The target is a small CPxCG-related zinc finger protein from Pseudobacteriovorax antillogorgiicola: MTCPRCQMDGKLKKRPFGEQAIAALVVWGELDQRLVDQPICEDCYEELRETLIERESEIPNAAQTVGQAS

The starting binder is a nanobody: DVQLVESGGGLVQAGGSLRVSCAASGRTSDIKPMGWFRQAPGKEREFVAAIRWFSGSTYYADSVKGRFTISRDSAKNTVYLQMNSLKPEDTAVYYCAALQLGPIYNLRRDEFYDYWGQGTQVTVSS

Modelled complex:
């Protein structure tokens, strides 16, 4: 199946992020708002996860968001 | 900003092999996927191969699959394209390109790549 974020073929999974992590990714321009609820490939998930780890200090303190669903 | 410099191009006989390299410098932390494109005279630039920085996942154009291998050396911020079983149709200027991540992109389309090298010529004689 084709990943809607990167356009590469692969297995797609919907991976949970916390709501504040999702909002940060959208504000940072790393995740399109239209894709928030759609499955993406493992490579795209890894890119978003690594971005959240790198920029953890910029995410609001409501909950731990790195590698965690909320 | 990021600067990309290709090297390793040259003249090679059909059936031969050649390795081209792309060294990245500057703000390399902004680079995630890297790729190779090529352009023959009178033709549009076309996708050859790409590699993702975090996962190491690789992608190839159908015309080079099984003959070309993209790889990376993250310690040197360098990407390689090993070209085997070369054909005259592979003759082109080979461009290194780098993509800064974004909300939606396509590794096979040159309009999504933010940084480009000046190119290295590969000529395959029959």
């Amino acid at each position: 199946m084709t990943c809607p974020r990167c356009q590469m073929d692969g297995k797609l999974k919907k991976r949970p992020f916390g709501e504040q992590a999702i909002a940060a990714l959208v504000v940072w321009g790393e995740l399109d708002q239209r894709l928030v609820d759609q499955p993406i490939c493992e490579d795209c998930y890894e890119e978003l996860r690594e971005t959240l780890i790198e920029r953890e200090s910029e995410i609001p303190n409501a909950a731990q968001t790195v590698g965690q669903a909320s | 900003d990021v600067q990309l410099v290709e090297s390793g191009g040259g003249l090679v006989q059909a059936g031969g092999s050649l390795r081209v390299s792309c060294a990245a410098s500057g703000r390399t932390s902004d680079i995630k996927p890297m790729g190779w494109f090529r352009q023959a005279p009178g033709k549009e630039r076309e996708f050859v191969a790409a590699i993702r920085w975090f996962s190491g996942s690789t992608y190839y154009a159908d015309s080079v699959k099984g003959r070309f291998t993209i790889s990376r050396d993250s310690a040197k911020n360098t990407v390689y394209l090993q070209m085997n079983s070369l054909k005259p149709e592979d003759t082109a200027v080979y461009y290194c390109a780098a993509l800064q991540l974004g909300p939606i992109y396509n590794l096979r389309r040159d309009e999504f790549y933010d940084y480009w090298g000046q190119g290295t010529q590969v000529t395959v004689s029959s």

Both chains are numbered sequentially, without antibody-specific numbering. The target site combines an acidic helical face (Glu42, Asp43, Glu46, Glu47, Glu50, Glu54), a loop and strand from Pro4 to Met8, and a patch from Gly29 to Leu35. Every structure and binding outcome here is computed, not measured. Each mutant is compared with the parent, the best design so far, and all mutations are in the binder.

Pro103 in CDR3 rests against the target's Gly29 and Asp32. Does P103A represent an improvement in predicted binding?

Yes, and it becomes the parent. Ala103 packs against target Leu31 and Asp32 and forms a backbone hydrogen bond with Gly29. Proline has no backbone NH, so replacing it probably makes that bond possible.

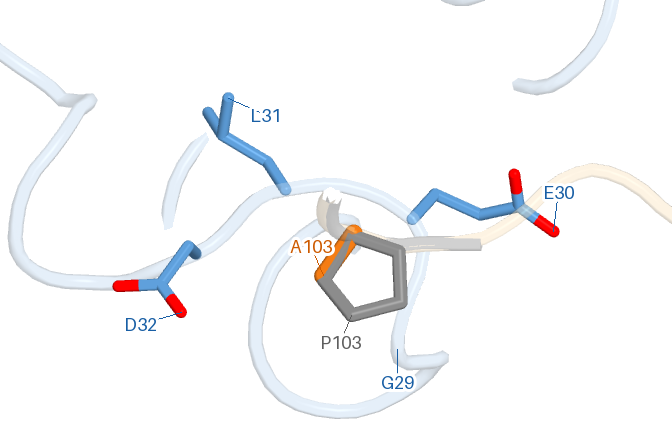
P103A beside target Gly29 to Asp32, with the old side chain gray, the new one orange and the target blue. Each close-up shows one of several predicted models, with close polar atoms joined by dashes; the discussion ignores those that don't recur across predictions.

In CDR3, Ala103 touches target Gly29, Leu31 and Asp32, Ile104 touches Asp32 and Leu35, and Arg108 touches Met8. Is A103Y+I104E+R108L something I'd regret ordering?

Probably; predicted binding gets worse. The backbone bond at 103 and the Met8 contact survive. Glu104 hydrogen-bonds to target Gln7 but gives up Leu35 and brings a negative charge near Asp32. Repulsion is plausible, though no mutation is isolated.

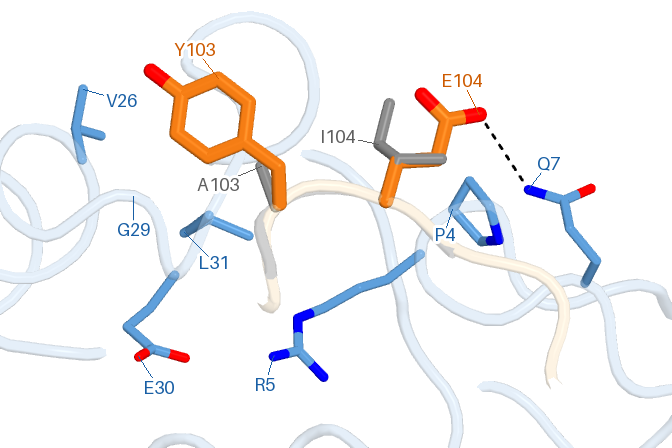
A103Y+I104E near target Arg5, Gln7, Gly29 and Leu31.

Phe54 in CDR2 lies against target Glu47 and Glu50. Does F54L confer improved recognition?

No; predicted recognition is essentially unaffected, and the parent stays. Leucine covers the same glutamates, suggesting that an aromatic ring is unnecessary.

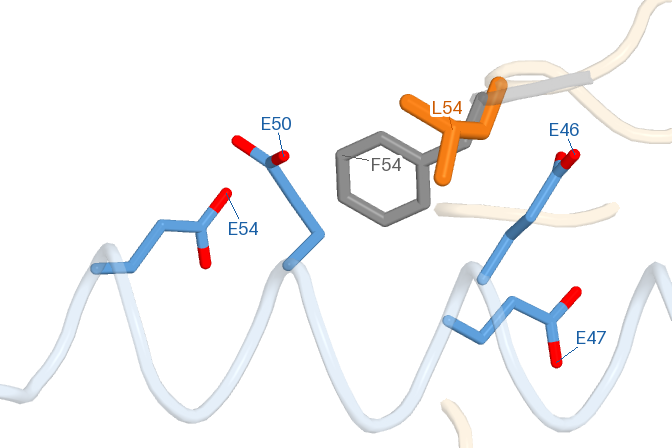
F54L beside target Glu47 and Glu50.

Asn106 in CDR3 packs against target Gln7. Is N106L an improvement?

No, it is a large predicted regression, with no reliable bound structure. One packing contact does not explain this; asparagine may help shape the loop.

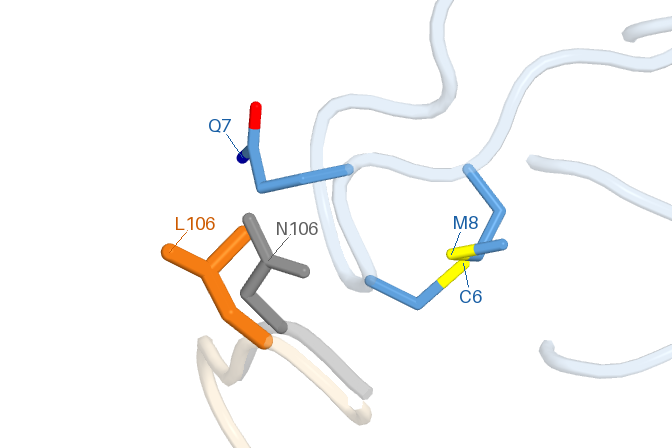
N106L beside target Cys6, Gln7 and Met8.

Pro33 in CDR1 grazes target Glu47, Phe54 covers Glu47 and Glu50, and Ser57 in CDR2 hydrogen-bonds to Asp43. Tyr105 in CDR3 packs against target Arg5 and Cys6 and hydrogen-bonds to Arg5 and Glu47. Would I regret ordering P33Y+F54N+S57H+Y105M?

Probably; predicted binding gets far worse. Tyr33, Asn54 and His57 each hydrogen-bond to the acidic face. Met105 keeps its packing and backbone bond to target Arg5 but loses tyrosine's other hydrogen bonds, which may outweigh those gains.

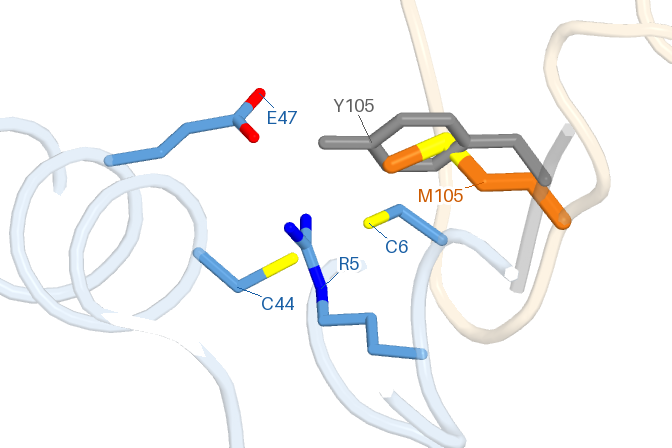
Y105M among target Arg5, Cys6, Cys44 and Glu47.

Arg52 in CDR2 packs against target Cys6 and Asp43 and forms salt bridges with Asp43 and Glu47. Does R52L improve recognition?

No, predicted recognition worsens sharply. Leucine touches both acids but cannot pair with their charges, and the binder's Tyr105 loses its bond to Glu47. Arginine apparently anchors a polar network.

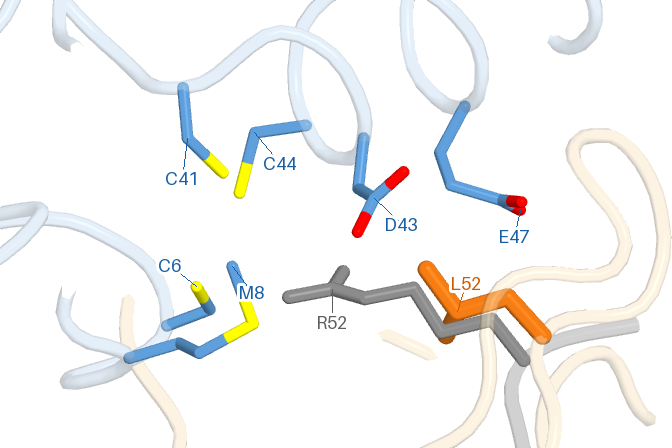
R52L near target Cys6, Asp43 and Glu47.

Lys32 in CDR1 pairs with target Glu54, and Tyr59 in CDR2 hydrogen-bonds to Asp43. Tyr59 and CDR3's Leu107 both touch target Met8, while Tyr105 links Arg5 to Glu47. Does K32F+Y59R+Y105R+L107V represent an improvement?

No, a large predicted regression, without a trustworthy pose. Losing a salt bridge and two tyrosines together leaves the cause unresolved.

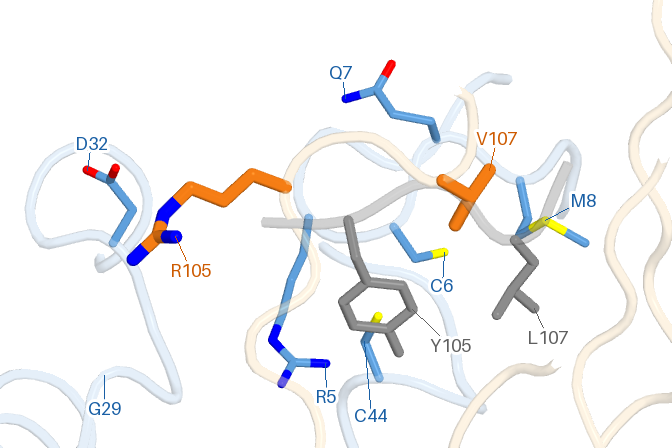
Y105R+L107V near target Arg5 to Met8.

Arg52 pairs with target Asp43 and Glu47, Tyr105 bonds to Arg5 and Glu47, and Arg108 touches Met8. Is R52K+Y105R+R108Y an order I'd regret?

Probably; predicted binding is much worse, and no convincing complex emerges. Position 52 stays positive, so that charge alone seems insufficient, at least when Tyr105 is also replaced.

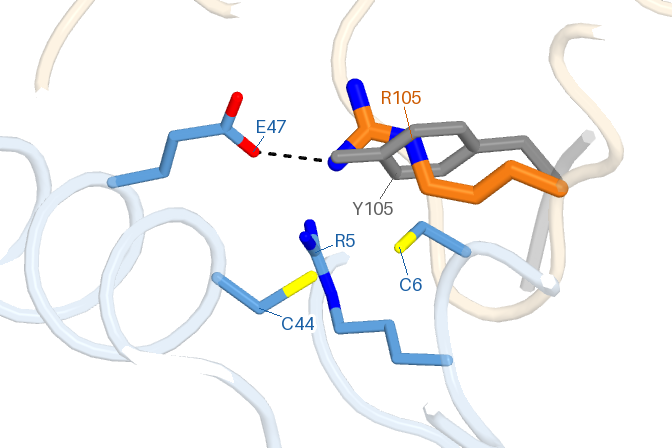
Y105R beside target Arg5, Cys6 and Glu47.

Phe54 covers target Glu47 and Glu50, Arg108 touches Met8, and CDR3's Gln100 and Asp114 have no steady partner. Does F54L+Q100A+R108K+D114N confer better recognition?

No; predicted recognition is about the same. Leu54 and Lys108 preserve the packing and the other two stay out of contact, which probably explains the tolerance.

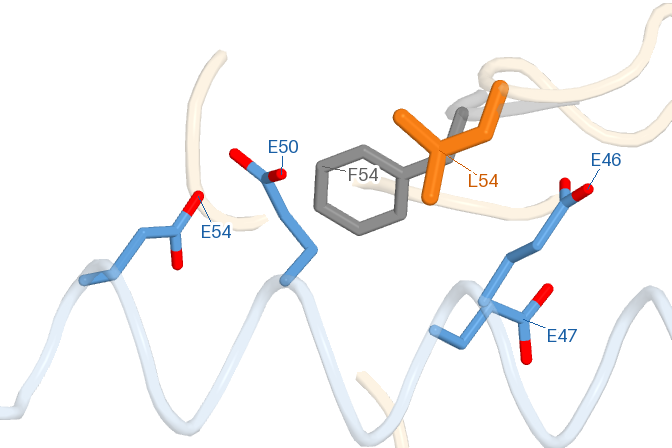
F54L near target Glu46, Glu47, Glu50 and Glu54.

Ile31 in CDR1 has no steady contact, Ser57 bonds to target Asp43, Leu101 in CDR3 touches Glu47, and Arg108 touches Met8. Is I31V+S57T+L101P+R108K an improvement?

No; predicted binding is neither better nor worse. Threonine keeps a hydroxyl for target Asp43, and lysine keeps Met8. Pro101 only brushes the target, so leucine's packing seems dispensable.

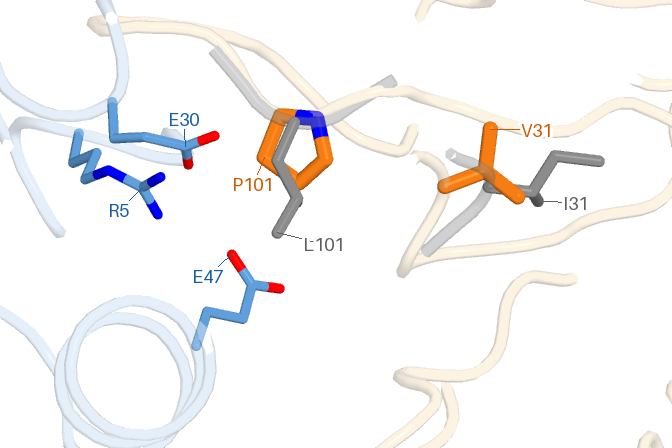
L101P+I31V near target Arg5, Glu30 and Glu47.

Phe54 covers target Glu47 and Glu50, Ile104 meets Asp32 and Leu35, and Tyr105 links Arg5 to Glu47. Would I regret ordering F54G+I104F+Y105D?

Probably; predicted binding falls steeply, with no dependable pose. Glycine removes packing and aspartate could repel target Glu47, but their effects cannot be separated from that of the bulkier Phe104.

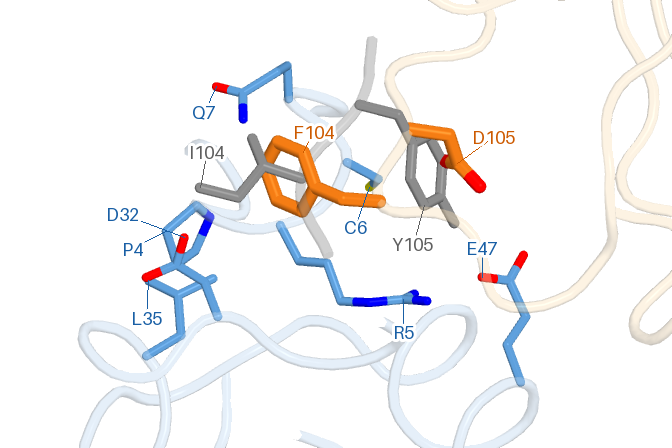
Y105D+I104F laid onto the parent's pose, near target Arg5, Asp32, Leu35 and Glu47.

Leu101 packs against target Glu47. Does L101I improve recognition?

No; predicted recognition barely changes. Isoleucine just grazes target Gly29, while the binder's Lys32 switches from target Glu54 to Glu30 and packs against Glu47. Tyr105 loses some contact with target Arg5, so gains and losses may cancel.

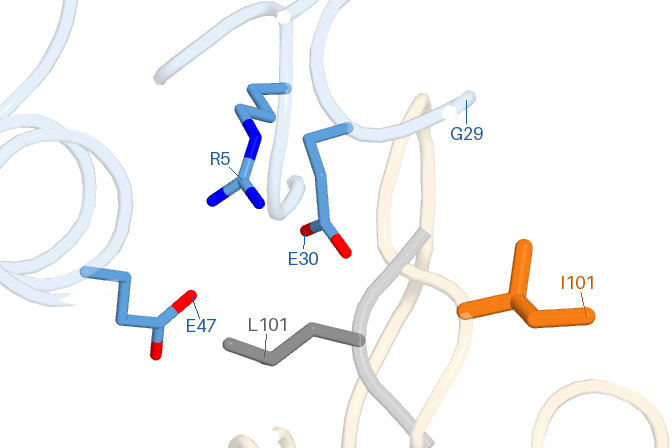
L101I near target Arg5, Gly29, Glu30 and Glu47.

Ala103 bonds to the backbone of target Gly29 and touches Leu31 and Asp32. Does A103G represent an improvement?

No; predicted binding is about level. Glycine loses the packing but keeps the hydrogen bond, suggesting that the backbone matters more than the methyl group.

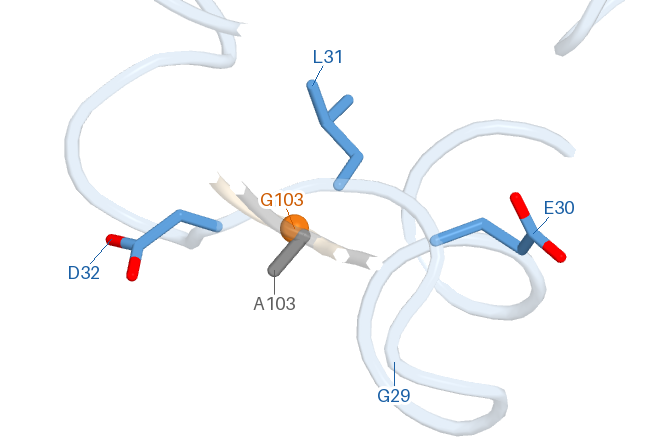
A103G beside target Gly29 to Asp32.

Arg52, Leu101 and Tyr105 all contact target Glu47, and Arg108 touches Met8. Is R52E+L101K+Y105N+R108M something I'd regret ordering?

Probably; predicted binding is far worse, and the binder cannot be placed reliably. Glu52 would face target Asp43 and Glu47, a likely repulsion compounded by the loss of Tyr105.

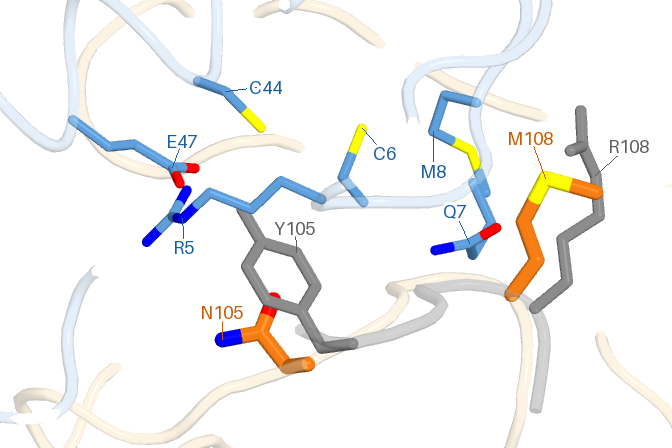
Y105N+R108M laid onto the parent's pose, near target Arg5 to Met8 and Glu47.

Arg52 pairs with target Asp43 and Glu47, Phe54 covers Glu47 and Glu50, and Tyr59 touches Met8 and bonds to Asp43. Does R52T+F54Y+Y59W confer improved recognition?

No, predicted recognition worsens greatly. Tyr54 gains hydrogen bonds to target Glu47 and Glu54, but Thr52 hardly reaches its acids and Trp59 keeps only Met8. As with R52L, Tyr105 loses its bond to target Glu47, again implicating the network around position 52.

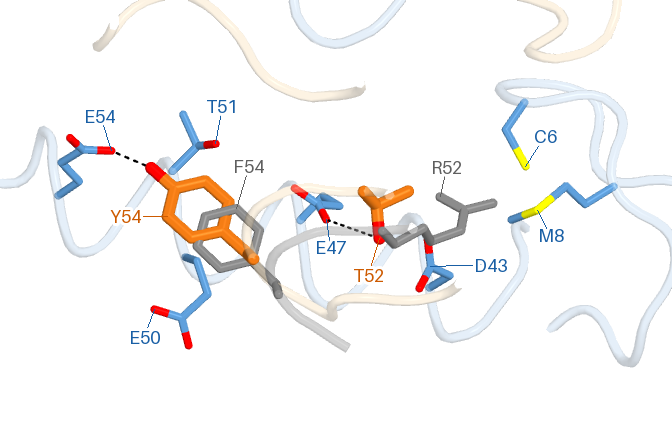
F54Y+R52T near target Asp43, Glu47, Glu50 and Glu54.

Tyr59 contacts target Met8 and Asp43, Tyr105 links Arg5 to Glu47, Asn106 meets Gln7, and Arg108 meets Met8. Is Y59L+Y105R+N106G+R108Y an improvement?

No, a large predicted regression, with no credible pose. Both tyrosine hydroxyls disappear, and glycine may loosen CDR3; any of these could contribute.

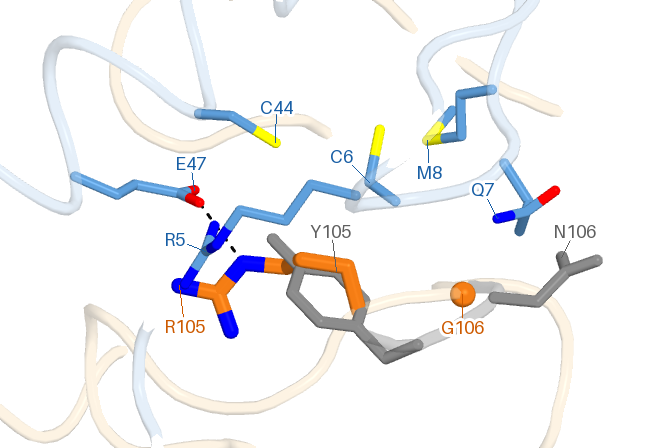
Y105R+N106G near target Arg5 to Met8 and Glu47.

CDR1's Asp30 and Ile31 lack steady contacts, Ser55 in CDR2 hydrogen-bonds to target Asp43, and Leu107 touches Met8. Would I regret ordering D30S+I31V+S55R+L107I?

No, it improves predicted binding and becomes the parent. Arg55 lies along target Glu42, Asp43 and Glu46, taking over the Asp43 salt bridge from Arg52. Ile107 keeps target Met8, while Ser30 and Val31 stay clear. A long cation suits this acidic helix and is the likeliest contributor, though it is not tested alone.

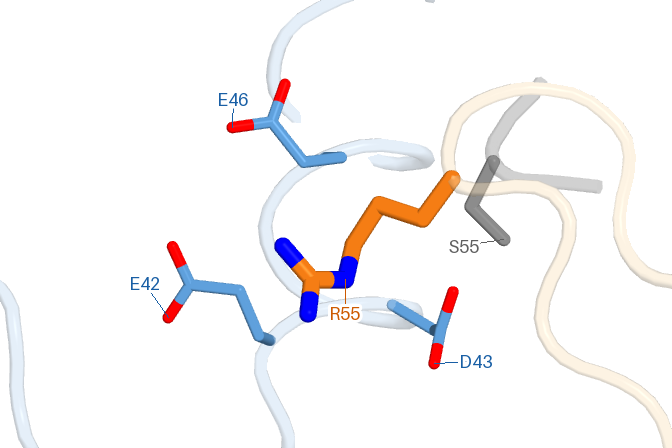
S55R beside target Glu42, Asp43 and Glu46.

Ser30 has no steady contact, Leu101 now touches target Glu30 and Glu47, and Arg108 touches Met8. Does S30I+L101R+R108K improve recognition?

Yes, predicted recognition improves, and the mutant is kept. Lys108 retains target Met8, but neither Ile30 nor Arg101 touches the target steadily. The binder's Val31 gains target Glu47, and its Lys32 pairs with Glu30 while nearing the like-charged Arg5. Its Phe54 loses Glu47, and its Gly102 loses a bond to Arg5. These contacts do not clearly explain the gain; added positive charge near an acidic surface may help.

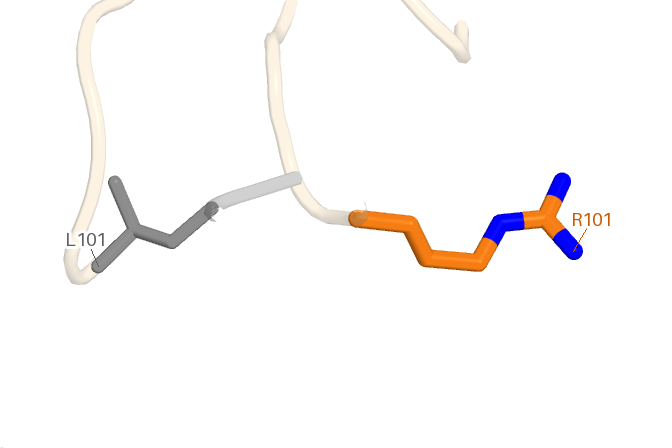
L101R with the old binder laid onto the new pose and no target residue close enough to draw.

That mutant is the best overall, with a confidently modelled interface and predicted binding far better than the start. It carries D30I+I31V+S55R+L101R+P103A+L107I+R108K: DVQLVESGGGLVQAGGSLRVSCAASGRTSIVKPMGWFRQAPGKEREFVAAIRWFRGSTYYADSVKGRFTISRDSAKNTVYLQMNSLKPEDTAVYYCAALQRGAIYNIKRDEFYDYWGQGTQVTVSS

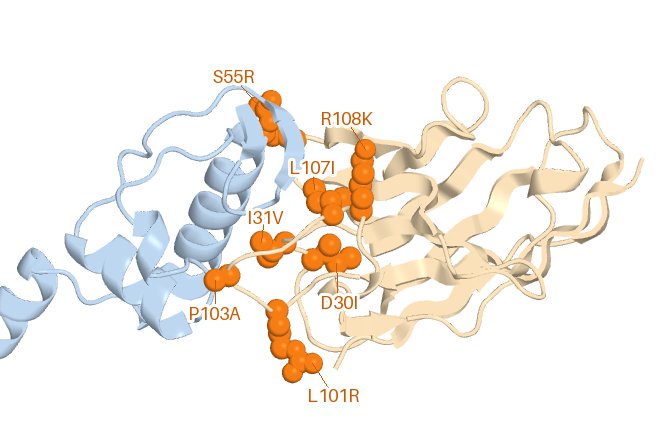
The final complex, with the target pale blue, the binder pale orange and the side chains that differ from the start as orange spheres.

The predictions favor a binder that meets the acidic helix with long cations and hydrogen-bond donors: arginine at 52 for target Glu47, probably arginine at 55 for Glu42 and Asp43, and hydroxyls at 57 and 59 for Asp43. In CDR3, they favor a small residue with a free backbone NH at 103 for target Gly29, isoleucine at 104 for Leu35, tyrosine at 105 between Arg5 and Glu47, asparagine at 106, and aliphatic packing from 107 against Met8. Binder positions 54, 101 and 108 tolerate some variation.

They argue against replacing Arg52 or Asn106, restoring proline at 103, or putting acids opposite the target's carboxylates. Tyr105 also looks worth keeping: every mutant lacking it is predicted to bind far worse, although each carries other mutations too.